# Designing a minibinder against glutathione S-transferase U28

The target is the C-terminal domain of Arabidopsis thaliana glutathione S-transferase U28.

Target sequence: DPQSRATARFWADYADKTISFEGGRKIWGNKKGEEQEKGKKEFLESLKVLEAELGDKSYFGGETFGYVDITLVPFYSWFYALEKCGDFSVEAECPKIVAWGKRCVERNSVAATLPESEKVYQQVLKL

Starting binder: MNARELFLFTKAARYFIAYEYGEISPEEAREMISRLKKKFGFVSYELDLSEDEDGKSMDVVFTDKNGKEYVLSFTPNGSSFEVR

Every structure and binding outcome here is predicted by computation; none is measured.

## The first helix and its surroundings

Step 1. What do the binder mutations I17S, E23R, R35S and P76S do together? I17 rests against target I70 and V110, and E23 against target I70. R35 has no steady partner, and P76 grazes target N108, S109 and A112.

Prediction: They greatly impair binding, and no reliable bound arrangement emerges. Lost hydrophobic contact at position 17 may contribute, but no mutation is isolated. The starting binder remains the parent sequence, the best design so far, on which each step builds.

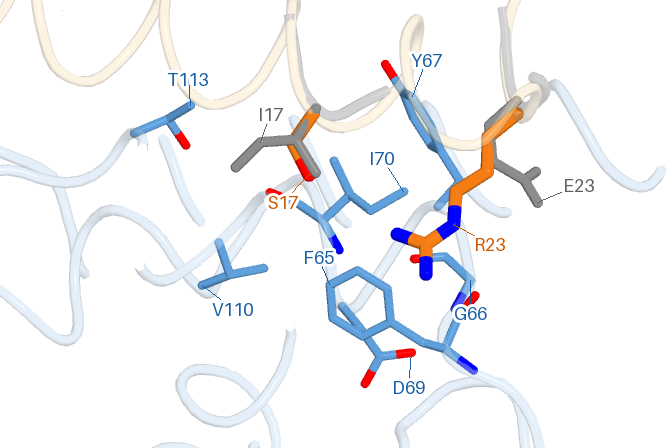
I17S and E23R overlaid on the parent's pose near target I70 and V110, with old side chains gray, new ones orange and target residues blue. Here and below, any dashes link polar atoms that lie close in one sampled model; a bond that most other predictions lack is treated as absent in the text.

Step 2. What follows from R35E alone, reversing a second-helix charge that has no steady target contact?

Prediction: Binding is essentially unchanged, and the mutation is dropped. E35 forms a salt bridge with target R9, while binder R14 leaves target I70. The charge pair may barely repay the cost of shedding water.

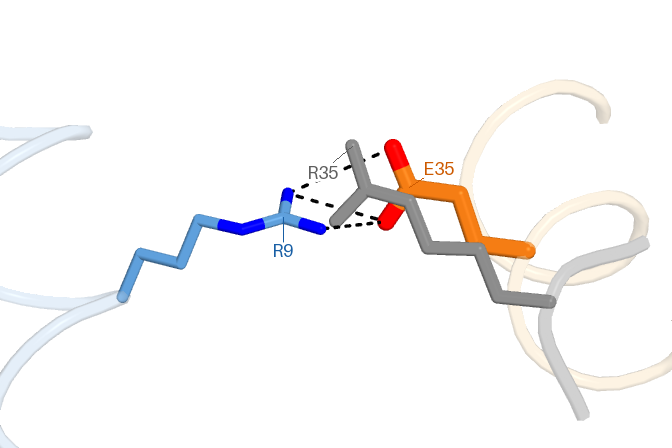
R35E beside target R9.

Step 3. Binder F9, on the first helix, only brushes target T113 and P115. How does F9Y fare?

Prediction: Binding stays about level, so F9 remains. Tyrosine lies against both residues and hydrogen-bonds to the T113 backbone, but binder Y21 loses target I70, possibly offsetting the gain.

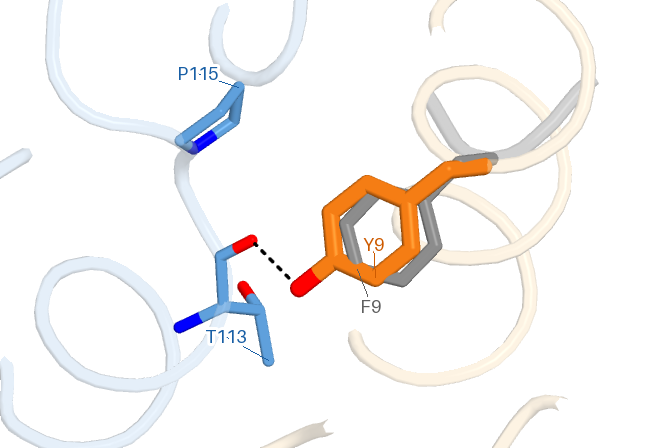
F9Y with target T113 and P115.

Step 4. Binder L6, early in the first helix, nestles among target W78, P115 and Q123. What does L6H do?

Prediction: L6H is predicted to impair binding severely, leaving no dependable placement. A polar imidazole ring probably suits these largely nonpolar surroundings poorly.

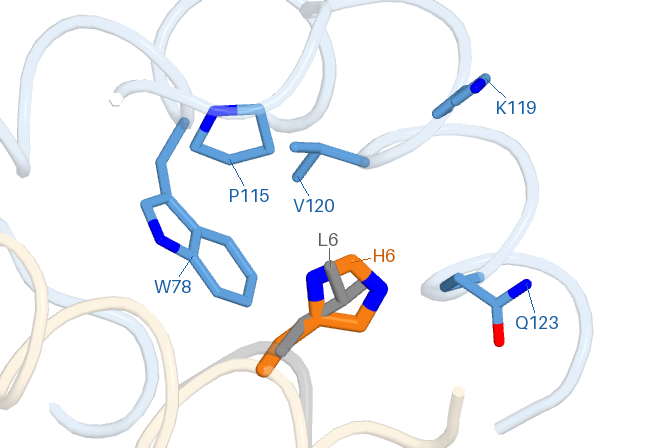
L6H among target W78, P115 and Q123.

Step 5. What about L6K, which puts a flexible, charged chain where leucine meets those same target residues?

Prediction: Binding is greatly impaired, and the complex cannot be modelled with confidence. Burying a charge beside target W78 and P115 is likely costly.

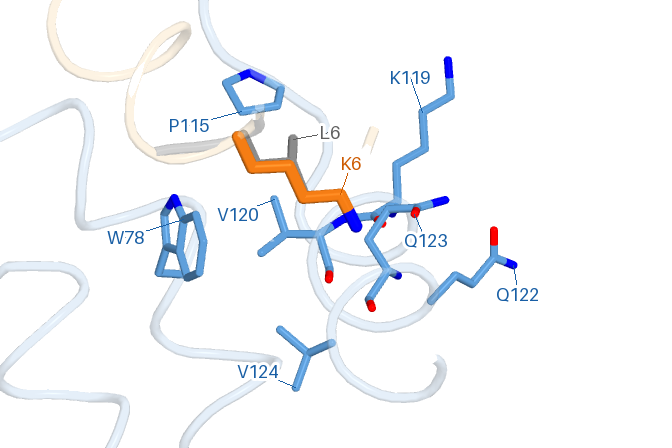
L6K overlaid on the parent's pose near target W78, P115 and K119.

Step 6. Farther along the helix, binder I17 touches target I70 and V110. What happens with its isomer, in I17L?

Prediction: I17L is predicted to improve binding greatly and enters the parent sequence. Leucine keeps those partners and reaches target S109 and T113. Binder Y21 gains a hydrogen bond to target S109, although binder R14 loses target I70. Branching farther from the backbone may fit this patch better, and leucine also favors helices.

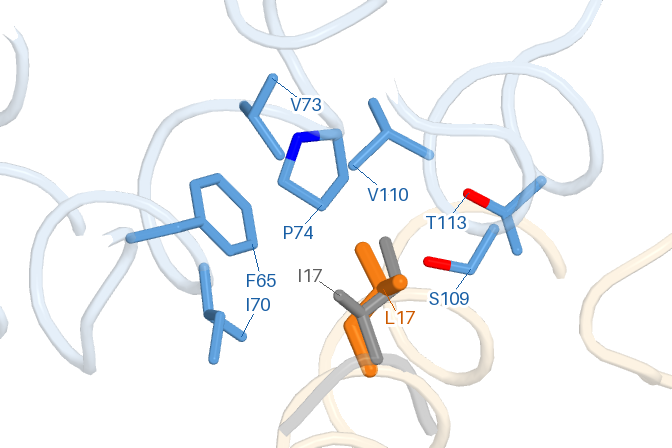
I17L with target I70, S109, V110 and T113.

## The strand beside target A112

Step 7. Binder G78, in the fourth strand, skims target A112. What is the effect of G78E?

Prediction: The mutation improves binding and is carried forward. Glutamate also only skims A112, so the contacts do not explain the gain.

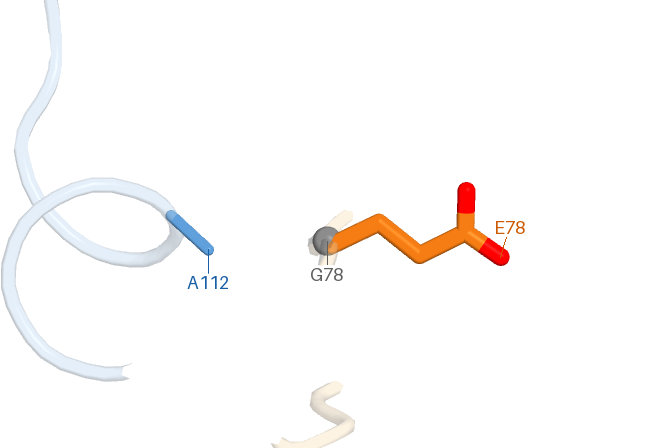
G78E beside target A112.

## Both ends of the first helix

Step 8. How do L6S, F7I, L17M and Y21D fare together? L6 now contacts target W78, P115, V120 and Q123; F7 meets target F21 and W78; L17 meets target I70, S109 and V110. Y21 leans on target F65 and I70 and hydrogen-bonds to R107 and S109.

Prediction: The combination impairs binding sharply, yielding no trustworthy complex. Stripping nonpolar surface from both ends of the helix is a plausible cause, though the blame cannot be divided.

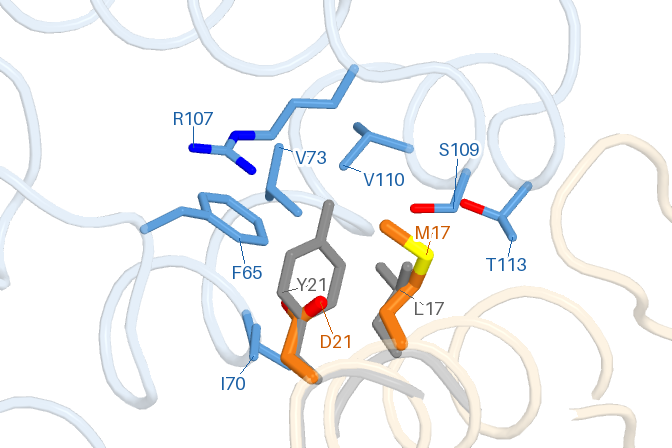
L17M and Y21D overlaid on the parent's pose near target F65, I70, R107 and V110.

Step 9. What does L6E do to the leucine's site among target W78, P115, V120 and Q123?

Prediction: Binding is strongly impaired. Of those partners, E6 keeps only W78, and binder A13 loses target T113. New contacts elsewhere, including binder A3 with target F21 and binder A18 with target Y67, suggest a shifted binder. This site appears to disfavor either charge.

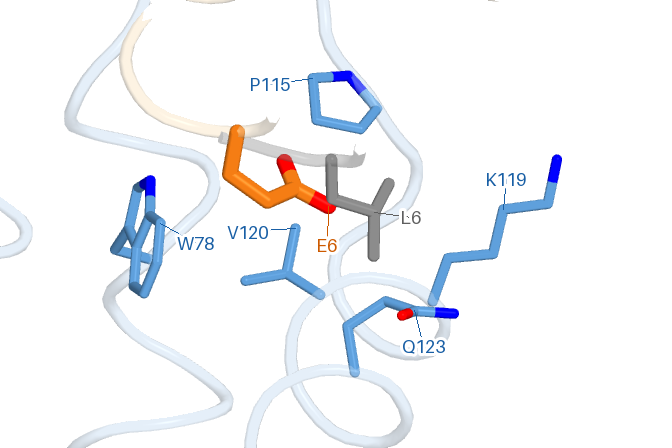
L6E among target W78, P115, V120 and Q123.

Step 10. What comes of N2Q, R14K, Y21F and S79D? N2 grazes target Q123, while R14 pairs with target D16 and touches T71. Y21 contacts target F65 and I70 and hydrogen-bonds to R107 and S109; S79 hydrogen-bonds to the target A112 backbone.

Prediction: Together they greatly impair binding, with no convincing placement. Removing the tyrosine hydroxyl or shortening the partner of target D16 could matter, but neither is tested alone.

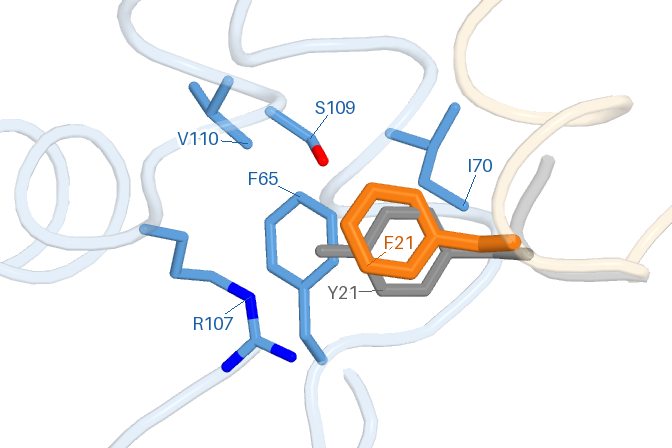
Y21F with target F65, I70, R107 and S109.

Step 11. Near the helix's start, binder A3 touches target Q123 and L127. How does A3T fare?

Prediction: A3T is predicted to impair binding severely. Threonine contacts target F21, W28, W78 and L127, and binder T10 gains target F75, while binder A13 loses target T113. Its hydroxyl or branching next to the backbone may be unsuitable despite the wider contact.

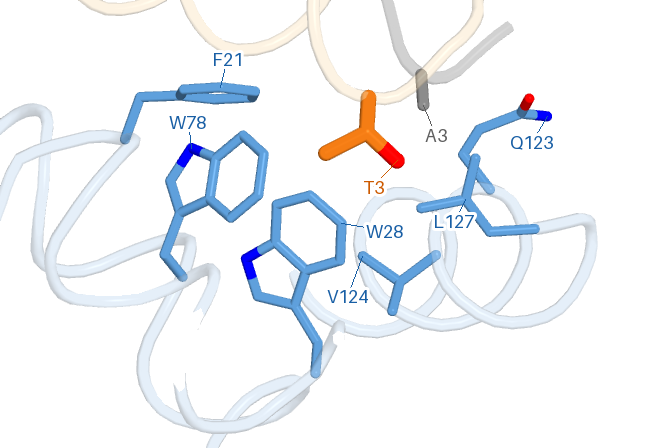
A3T near target F21, W28, W78 and L127.

Step 12. Binder F7 sits against target F21 and W78. Does adding a hydroxyl through F7Y matter?

Prediction: Binding hardly changes, and the parent sequence keeps F7. Tyrosine holds the same partners, suggesting that the shared ring does the work.

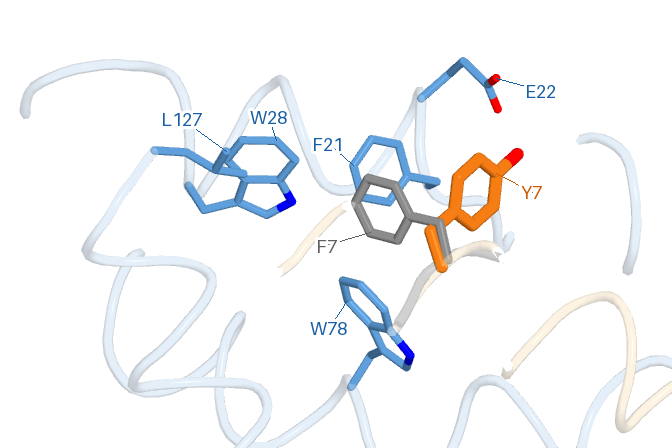
F7Y with target F21 and W78.

Step 13. What happens when L6V places a smaller hydrophobic residue among target W78, P115, V120 and Q123?

Prediction: Valine greatly impairs binding. It loses P115, while binder L17 and E20 lose target I70 and S109, respectively. A new backbone hydrogen bond from binder M1 to target Q123 does not compensate. Leucine's reach and shape seem to matter alongside its hydrophobicity.

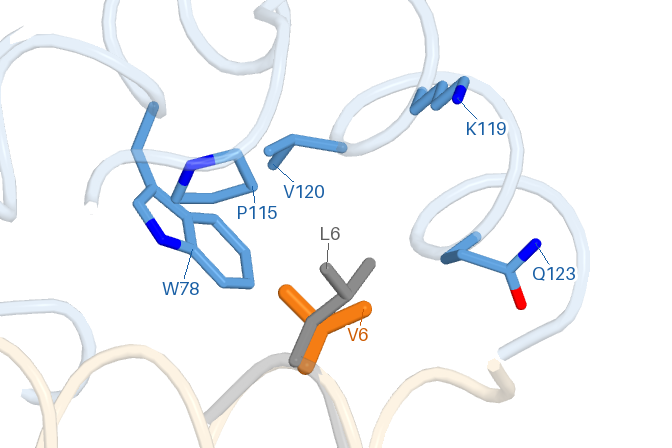
L6V among target W78, P115, V120 and Q123.

Step 14. Late in the helix, binder E20 hydrogen-bonds to target S109. What does neutralizing it with E20Q do?

Prediction: Binding is heavily impaired. Q20 has no steady partner, binder A13 and F16 lose target T113, and binder L17 loses target I70, although binder K39 gains a salt bridge to target E22. The carboxylate, a stronger hydrogen-bond acceptor, may help seat the helix.

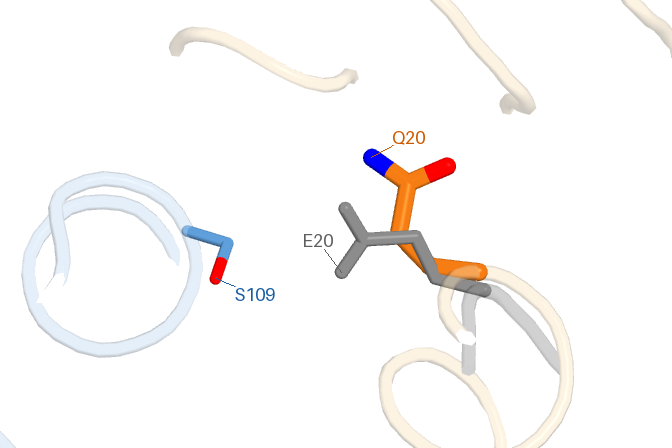
E20Q beside target S109.

Step 15. How does F7M fare, exchanging the ring against target F21 and W78 for a flexible chain?

Prediction: F7M is predicted to impair binding. Methionine retains target F21 but loses W78, and binder L17 slips off target I70. A flat ring probably spans these aromatic partners better.

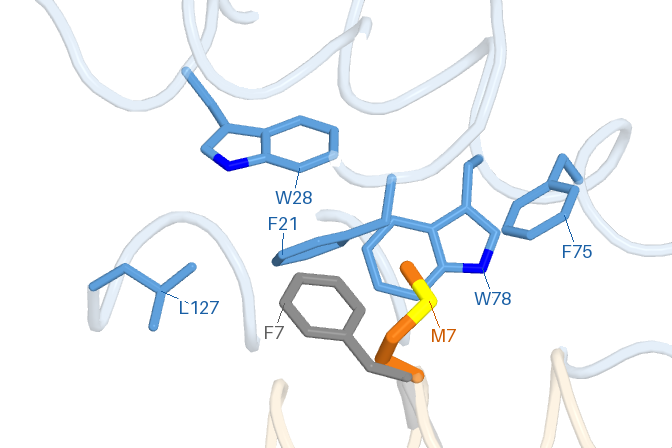
F7M near target F21 and W78.

## The aromatic patch and the binder's strands

Step 16. What do A3L, F7Y, Y70K and S79A do together? A3 touches target Q123 and L127, and F7 target F21 and W78. Binder Y70, in the third strand, lacks a steady partner; S79 hydrogen-bonds to the target A112 backbone.

Prediction: The set improves binding and enters the parent sequence. L3 adds target W28, W78 and V124, Y7 adds target F75, and binder F9 settles against target T113. K70 remains unengaged, A79 loses serine's hydrogen bond, and binder Y21 loses its bond to target S109. Fuller coverage of the aromatic patch may explain the gain. F7Y alone is neutral, and the others are not isolated, so none earns individual credit.

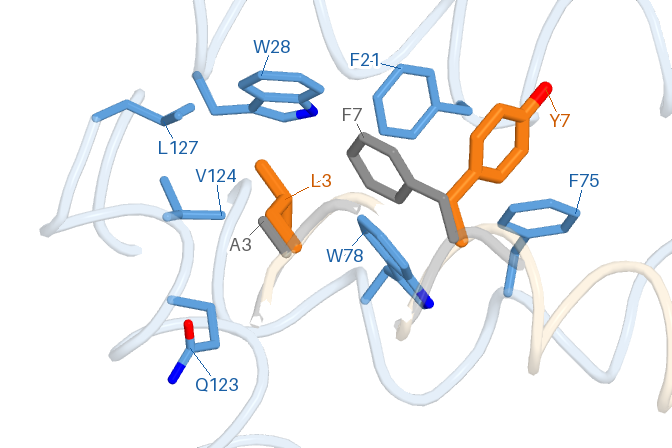
A3L and F7Y with target F21, W28, F75, W78 and V124.

Step 17. Binder V71, in the third strand, makes no lasting target contact. What does V71I change?

Prediction: Binding is much the same, so V71 stays. Isoleucine also finds no steady partner, which probably explains the indifference.

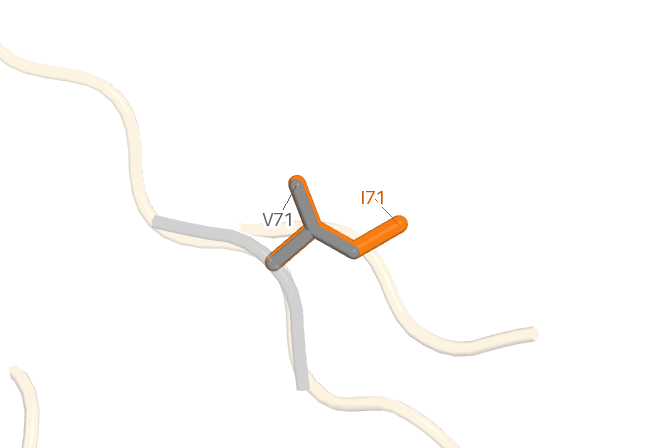
V71I, with no target residue close enough to draw.

## What the target wants

The best design carries A3L, F7Y, I17L, Y70K, G78E and S79A, and is predicted to bind far better than the start, with a confidently modelled interface.

Final sequence: MNLRELYLFTKAARYFLAYEYGEISPEEAREMISRLKKKFGFVSYELDLSEDEDGKSMDVVFTDKNGKEKVLSFTPNEASFEVR

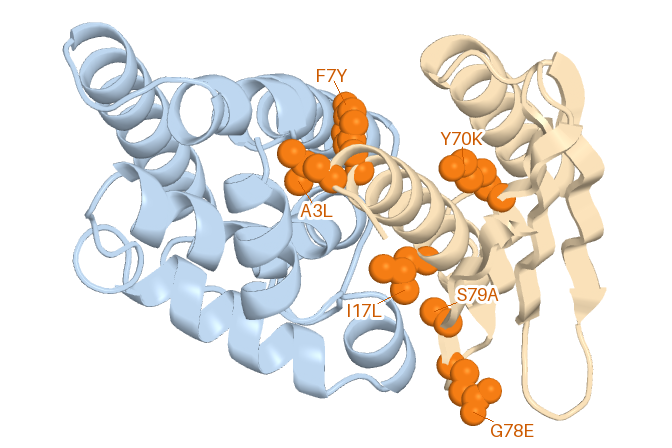
The final complex, with the target pale blue, the binder pale orange and side chains that differ from the start as orange spheres.

The predictions favor an interface carried by the binder's first helix. They favor leucine at position 6, against target W78, P115 and V120, and at 17, against target I70 and V110. Position 7 suits phenylalanine or tyrosine beside target F21 and W78. Leucine at 3 is supported only in combination, and glutamate at 78 helps for unclear reasons.

Among polar contacts, the predictions favor glutamate at 20 for target S109. The best model also retains binder T10 bonded to target W78, binder K11 and R14 paired with target D16, and binder Y21 bonded to target R107, though none is tested individually.

They argue against histidine, charge or valine at 6, threonine at 3, methionine at 7 and glutamine at 20. Extra contacts alone do not ensure better predicted binding.